# Side-chain replacements in a minibinder against an NlpC/P60 protein

The target is an NlpC/P60 domain-containing protein from Negativicutes, possibly a single domain of it: MIDYEDLIGIPFINHGRDRNVGFDCYGLVMEVYRRFGIELPEFTADWDDEDKINRIVQREAGSSAWRRVTAPLPVPCLVALRMGTPPGIVNHTGVYLGNGKFIHTRAKIGVCISRIDSPAWRGVIEGFYEYVGGKK

The starting design is a 74-residue minibinder: QPSIEDVLIALLDAVPDDPEAKAQLRAAFREQQKAGATERDTFARLAEEVDRQGGEAAAKQRPILDEYYREVFQ

Modelled complex:
Amino acid sequence: MIDYEDLIGIPFINHGRDRNVGFDCYGLVMEVYRRFGIELPEFTADWDDEDKINRIVQREAGSSAWRRVTAPLPVPCLVALRMGTPPGIVNHTGVYLGNGKFIHTRAKIGVCISRIDSPAWRGVIEGFYEYVGGKK
Amino acid sequence: QPSIEDVLIALLDAVPDDPEAKAQLRAAFREQQKAGATERDTFARLAEEVDRQGGEAAAKQRPILDEYYREVFQ
């Protein structure tokens, strides 16, 4: 278990990578993974460039660095979501923290905690992925 | 089905020119998040804040709250 309370409410900032300024979607993912002792590779995309975000997600989901997982979910694992996009088009990510909770950031509200079993989220989660790329 | 986060965003959008009202709504939501509150308790706290602020903003925000309650808690 890692501490994440200090992250709640940090503003959404496009390309944000600094907890004292703000995070974008992937910037938060990197910070949470760092707290688990895992360094993720850097990827940069504008928050509204859905095609680029989807291309990055599809490439990484198909790579040997990430493994698709199902329940019981490991901690941490990436939560891939579609926020207002058709099925199969992932444009949002968060990190599963265990006990049904995932952390993510959204424009206008910042970093927040949601539940994977909530009816609101259950239908838009496209998959869960464990990072294994740091193993040689 | 809408999330409690979607409700908060809709409430914020209904108060376009009132930064203090927006800040108070966000603060109420964040306090619930830090406390590990349920979606029901979070909804109740947001509804209380809307009622406390009152006025024309509340008139626009109440239907948003009513629709969420009907869809999620009924």

The site centres on the target's strands and loop from Arg106 to Ser114, flanked by Ile8 and Gly9 on one side and Trp121 on the other. The binder meets it mainly with its first two helices. All structures and changes in binding described here come from computation, and none has been measured in the laboratory. Replacements are always in the binder, and each design is made from, and compared with, the best design so far.

## Contacts around the target's Lys108 loop

Replacing isoleucine 9 with aspartate and arginine 30 with glutamate is expected to hurt greatly. Ile9, in the first helix, only grazes target residues 106 to 109, while Arg30, in the second, hydrogen-bonds to the backbone of target Gly9 and Ile109. The variant cannot be placed reliably. Glutamate cannot donate those bonds, a plausible cause, although the aspartate may also contribute.

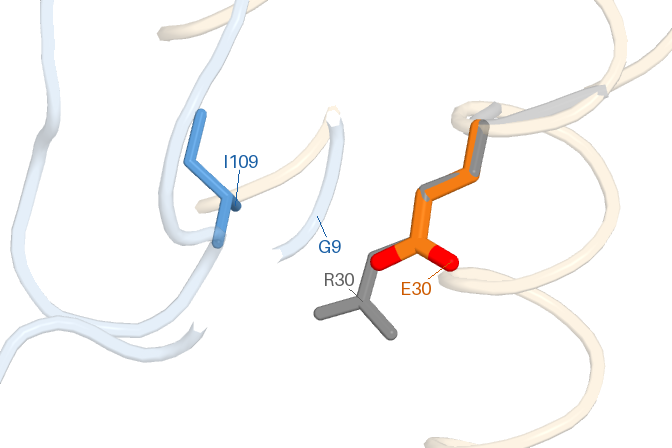
Arginine 30 to glutamate near target Gly9 and Ile109, overlaid on the earlier pose, with the old side chain gray, the new one orange and target residues blue. Here and below, any dashes link polar atoms that lie close in one sampled model; the description keeps to bonds found in a majority of the models.

With leucine 12 to isoleucine and arginine 26 to lysine, predicted affinity decreases sharply. Leu12 lies at the fringe of target Lys108 and Ile109, and Arg26 hydrogen-bonds to the Lys108 backbone. No dependable binding mode emerges. Lysine's shorter reach or isoleucine's poorer fit in a helix could be responsible.

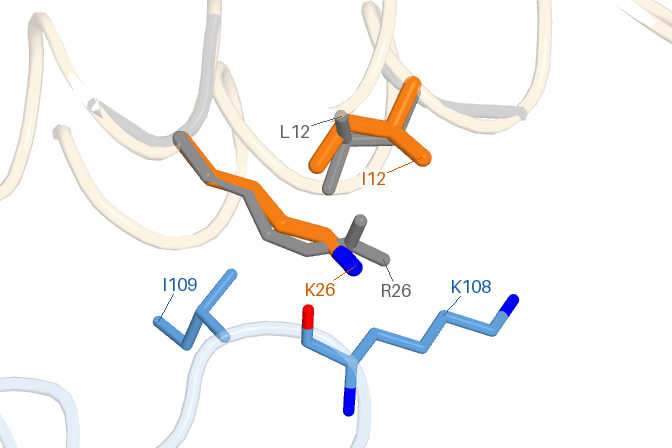
Leucine 12 to isoleucine and arginine 26 to lysine beside target Lys108 and Ile109, overlaid on the earlier pose.

Aspartate 13 to alanine is predicted to be strongly deleterious. Asp13 forms a salt bridge from the first helix to target Lys108, which alanine cannot make, and the binder's position becomes uncertain. Since the replacement is made alone, this charge pair appears to be an anchor.

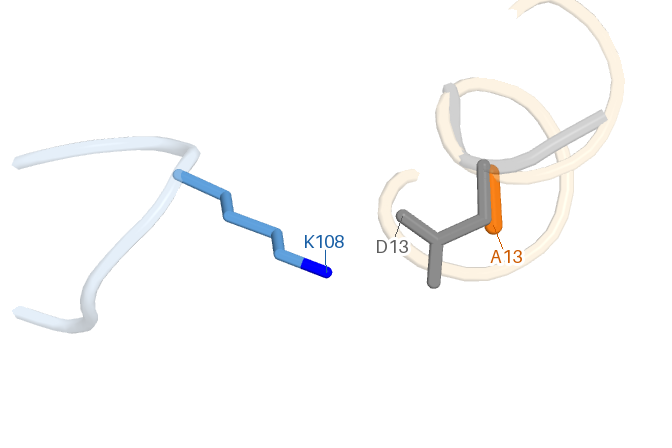
Aspartate 13 to alanine near target Lys108, overlaid on the earlier pose.

Aspartate 6 to glutamate, together with glutamine 33 to glycine, is expected to hurt severely. Asp6 pairs with target Arg106, while Gln33 rests against target Ile8, Cys112 and Ile113 and hydrogen-bonds to the Ile113 backbone. The model finds no convincing placement. Glycine removes that side chain and may loosen the second helix, but the two effects cannot be separated.

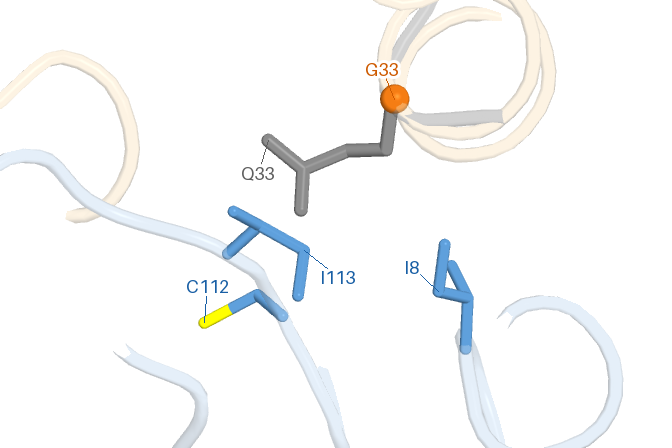
Glutamine 33 to glycine near target Ile8, Cys112 and Ile113, overlaid on the earlier pose.

For arginine 30 to histidine, predicted affinity increases greatly. Histidine gives up the hydrogen bond to target Gly9, keeps the one to the Ile109 backbone, and lies against Ile8, Gly9 and Ile109. Binder Ile9 and Phe29 also settle against Ile109, although Gln33 leaves target Ile8. The compact ring probably lets the helices sit more snugly while still bonding to the backbone. This becomes the best design so far.

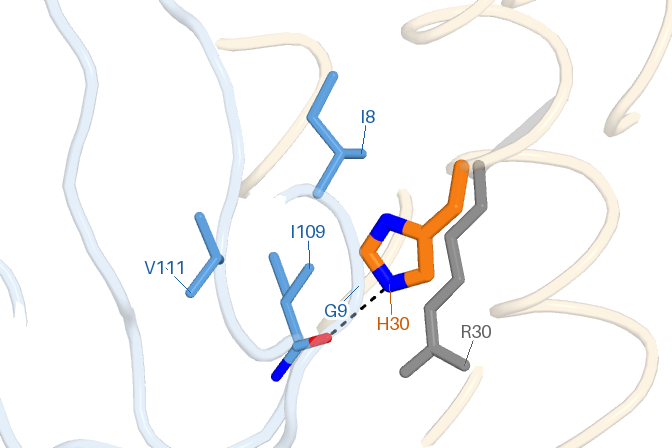
Arginine 30 to histidine among target Ile8, Gly9, Ile109 and Val111.

## The binder's first helix

On its own, aspartate 6 to glutamate is expected to hurt. The salt bridge to target Arg106 dwindles to a marginal contact, suggesting that the longer side chain misplaces the charge. Asp6 stays.

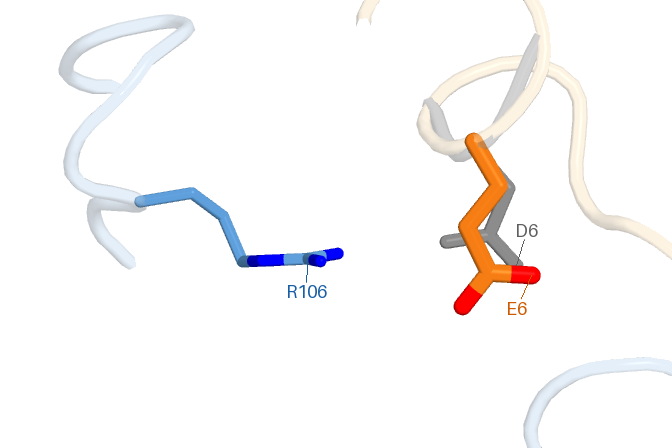
Aspartate 6 to glutamate beside target Arg106.

Combining leucine 12 to valine with aspartate 13 to histidine lowers predicted affinity steeply. Both original residues now contact target Lys108, Leu12 through its hydrocarbon side chain and Asp13 through its charge. The variant has no trustworthy placement. Losing the acid would fit the alanine result, though the shorter valine may add to the damage.

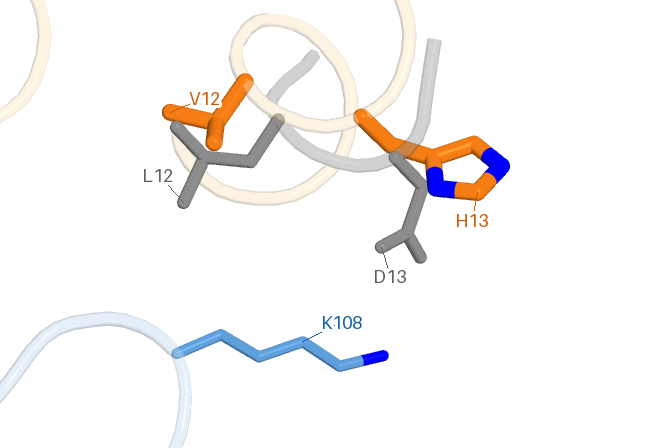
Leucine 12 to valine and aspartate 13 to histidine near target Lys108.

Leucine 8 to lysine is predicted to be highly deleterious. Leu8 makes a hydrophobic contact with target Ile109, and with lysine the binding mode is unresolved. A positive charge is probably ill suited to a nonpolar contact close to target Arg106 and Lys108.

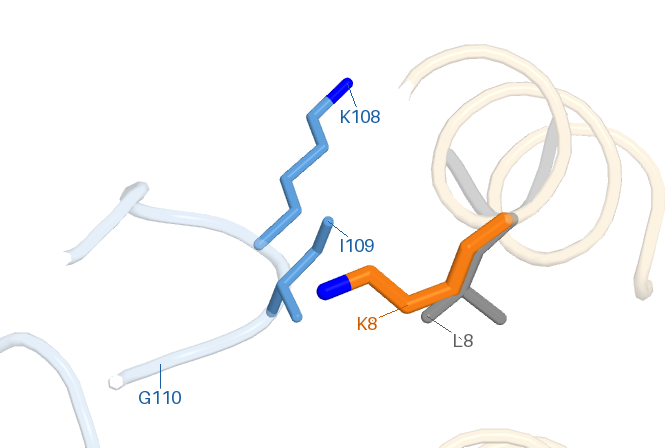
Leucine 8 to lysine near target Lys108, Ile109 and Gly110, overlaid on the earlier pose.

Predicted affinity decreases with leucine 8 to phenylalanine. The ring still touches target Ile109, and binder Gln33 regains target Ile8, but binder Leu12 loses Lys108. The added bulk may nudge the helix out of place, so leucine is retained.

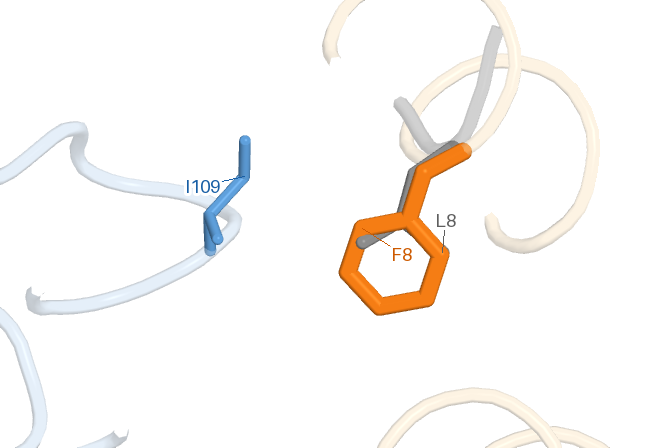
Leucine 8 to phenylalanine against target Ile109.

## Charged and hydrophobic surfaces along both helices

Isoleucine 9 to glutamate with glycine 36 to aspartate is expected to help. Glu9 preserves isoleucine's contacts with target Lys108 and Ile109 and adds a salt bridge to Arg106. In the loop after the second helix, where glycine made no lasting contact, Asp36 pairs with target Lys101. Binder Glu5 also gains contact with target Arg106, and Gln33 with target Ile8. Both acids complement positive charges, so either could account for the gain, and both are carried forward.

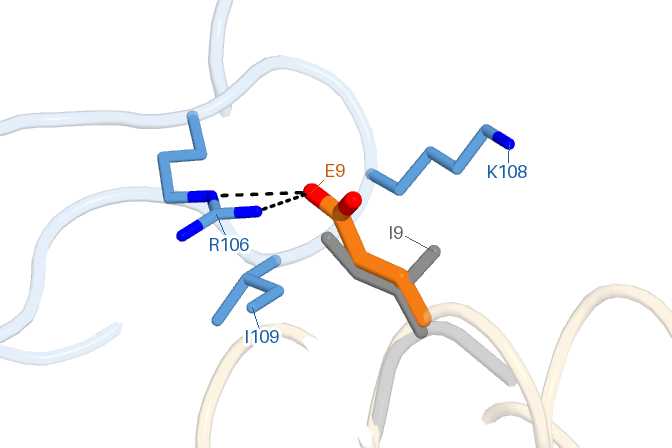
Isoleucine 9 to glutamate beside target Arg106, Lys108 and Ile109.

Lysine 34 to leucine is predicted to be neutral. Either side chain touches target Glu5 and Ile8 from the second helix, although binder Gln33 slips off Ile8 in the variant. Lysine's charge seems to matter little here, but with no gain from the replacement, Lys34 remains.

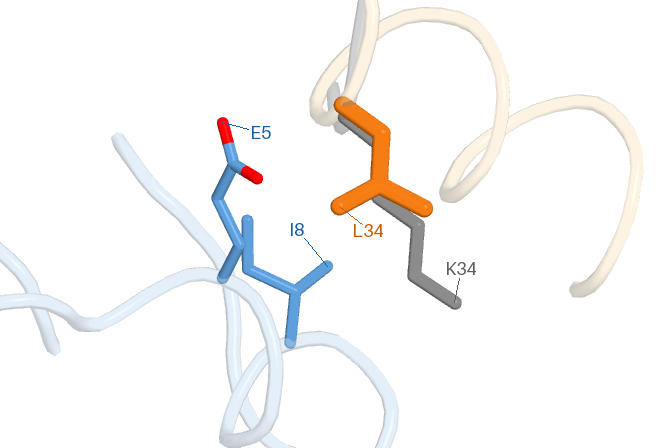
Lysine 34 to leucine next to target Glu5 and Ile8.

Leucine 8 to phenylalanine, now in the presence of Glu9 and Asp36, is expected to hurt greatly. The binder shifts, and the ring has no stable contact where leucine met target Ile109. Binder Glu5 loses target Arg106, Leu12 loses Lys108, and His30 loses its backbone hydrogen bond. Position 8 appears to be selective for shape as well as hydrophobicity.

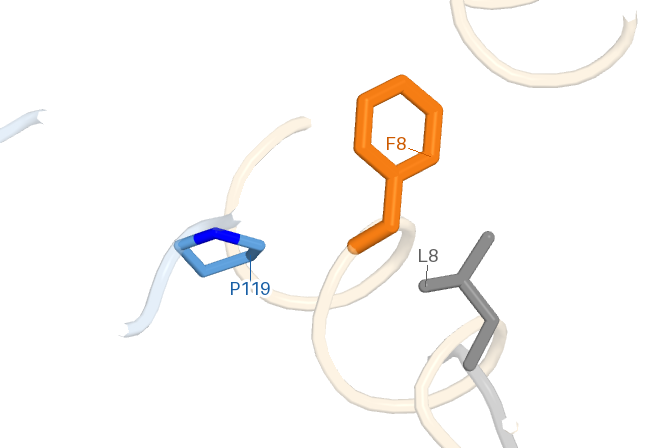
Leucine 8 to phenylalanine with target Pro119, the old binder overlaid on the new pose.

Glutamine 33 to glutamate plus lysine 34 to isoleucine brings a large decrease in predicted affinity. Glu33 keeps target Cys112 and the Ile113 backbone bond but no longer lies against Ile8 or Ile113. Ile34 only brushes target Glu5 and Ile8, both of which lysine contacted. A charge on this largely nonpolar patch, branching near the backbone, or both may loosen the fit.

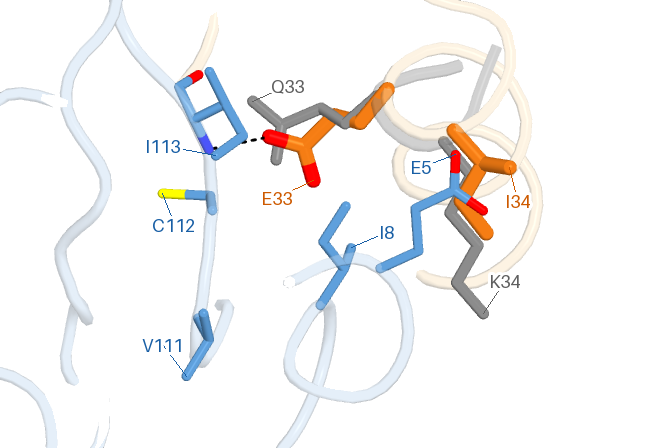
Glutamine 33 to glutamate and lysine 34 to isoleucine near target Glu5, Ile8, Val111, Cys112 and Ile113.

Aspartate 13 to glutamate and glutamate 39 to aspartate are together predicted to be very deleterious. Glu13 maintains the salt bridge to target Lys108 and also lies along it, while position 39, in the third helix, loses only a faint contact with target Ser118. These contacts do not explain the large loss, and neither replacement is kept.

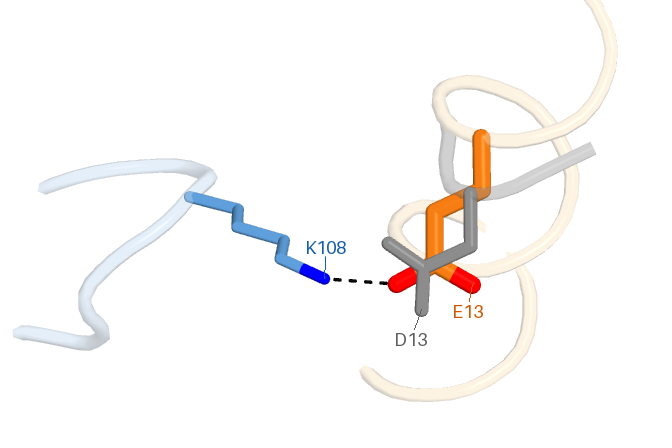
Aspartate 13 to glutamate beside target Lys108.

## The amino terminus and the centre of the site

Predicted affinity increases with serine 3 to methionine and aspartate 6 to glutamate. Ser3, in the amino-terminal loop, touches only target Trp121, whereas methionine spreads across Met83, Ala120, Trp121 and Val124. Glu6 again all but loses target Arg106. Since it was unfavorable alone, the new hydrophobic contact is the likelier source of the gain, though binder Glu9 may now make the bridge from position 6 more dispensable. Both replacements enter the best design so far.

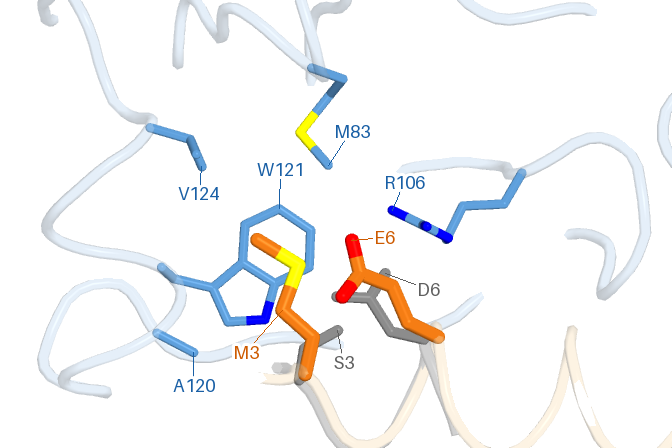
Serine 3 to methionine and aspartate 6 to glutamate with target Met83, Arg106, Ala120, Trp121 and Val124.

Glutamate 9 to phenylalanine with histidine 30 to phenylalanine is expected to hurt badly. Phe9 keeps target Lys108 but loses Ile109 and the Arg106 salt bridge. Phe30 covers the same residues as histidine but cannot hydrogen-bond to the Ile109 backbone. Binder Glu6 and Arg26 pick up bonds to Arg106 and the Ile109 backbone, respectively, while binder Glu5 and Leu12 lose contacts. The rings seem unable to substitute for the polar groups, though the cost of each is unknown.

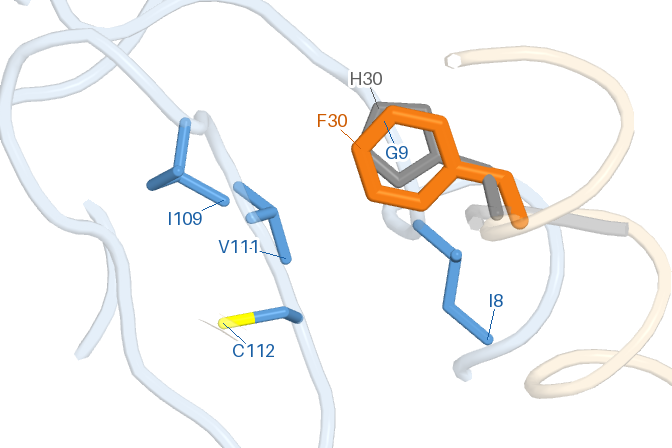
Histidine 30 to phenylalanine among target Ile8, Gly9, Ile109, Val111 and Cys112.

## The interface as a whole

The best design overall carries Met3, Glu6, Glu9, His30 and Asp36. Its interface is modelled with confidence, and its predicted affinity is far above that of the starting design.

Its sequence is: QPMIEEVLEALLDAVPDDPEAKAQLRAAFHEQQKADATERDTFARLAEEVDRQGGEAAAKQRPILDEYYREVFQ

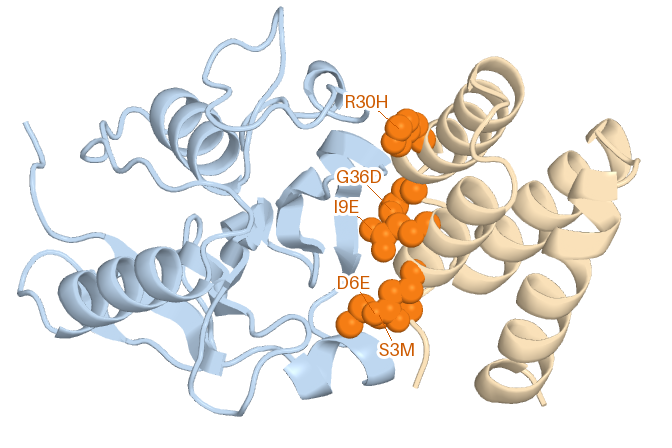
The final complex, with the target pale blue, the binder pale orange and the side chains that differ from the start as orange spheres.

The predictions favor a binder that surrounds target Ile109 with closely fitting side chains, notably leucine at position 8 and histidine at 30, whose ring also hydrogen-bonds to the backbone. They favor acids facing the target's positive charges: Asp13 for Lys108 and, on evidence from a joint replacement, Glu9 for Arg106 and Asp36 for Lys101. A long hydrophobic side chain at position 3 appears to suit the patch around target Trp121. Binder Leu12, Arg26 and Gln33 are best retained, though each was changed only alongside another residue, while position 34 accepts lysine or leucine.

The predictions disfavor a positive charge or an aromatic ring at position 8, loss of the acid at 13, and probably any side chain at 30 that cannot donate a hydrogen bond. Even conservative replacements deserve caution, since lengthening the acid at position 6 is by itself expected to weaken binding.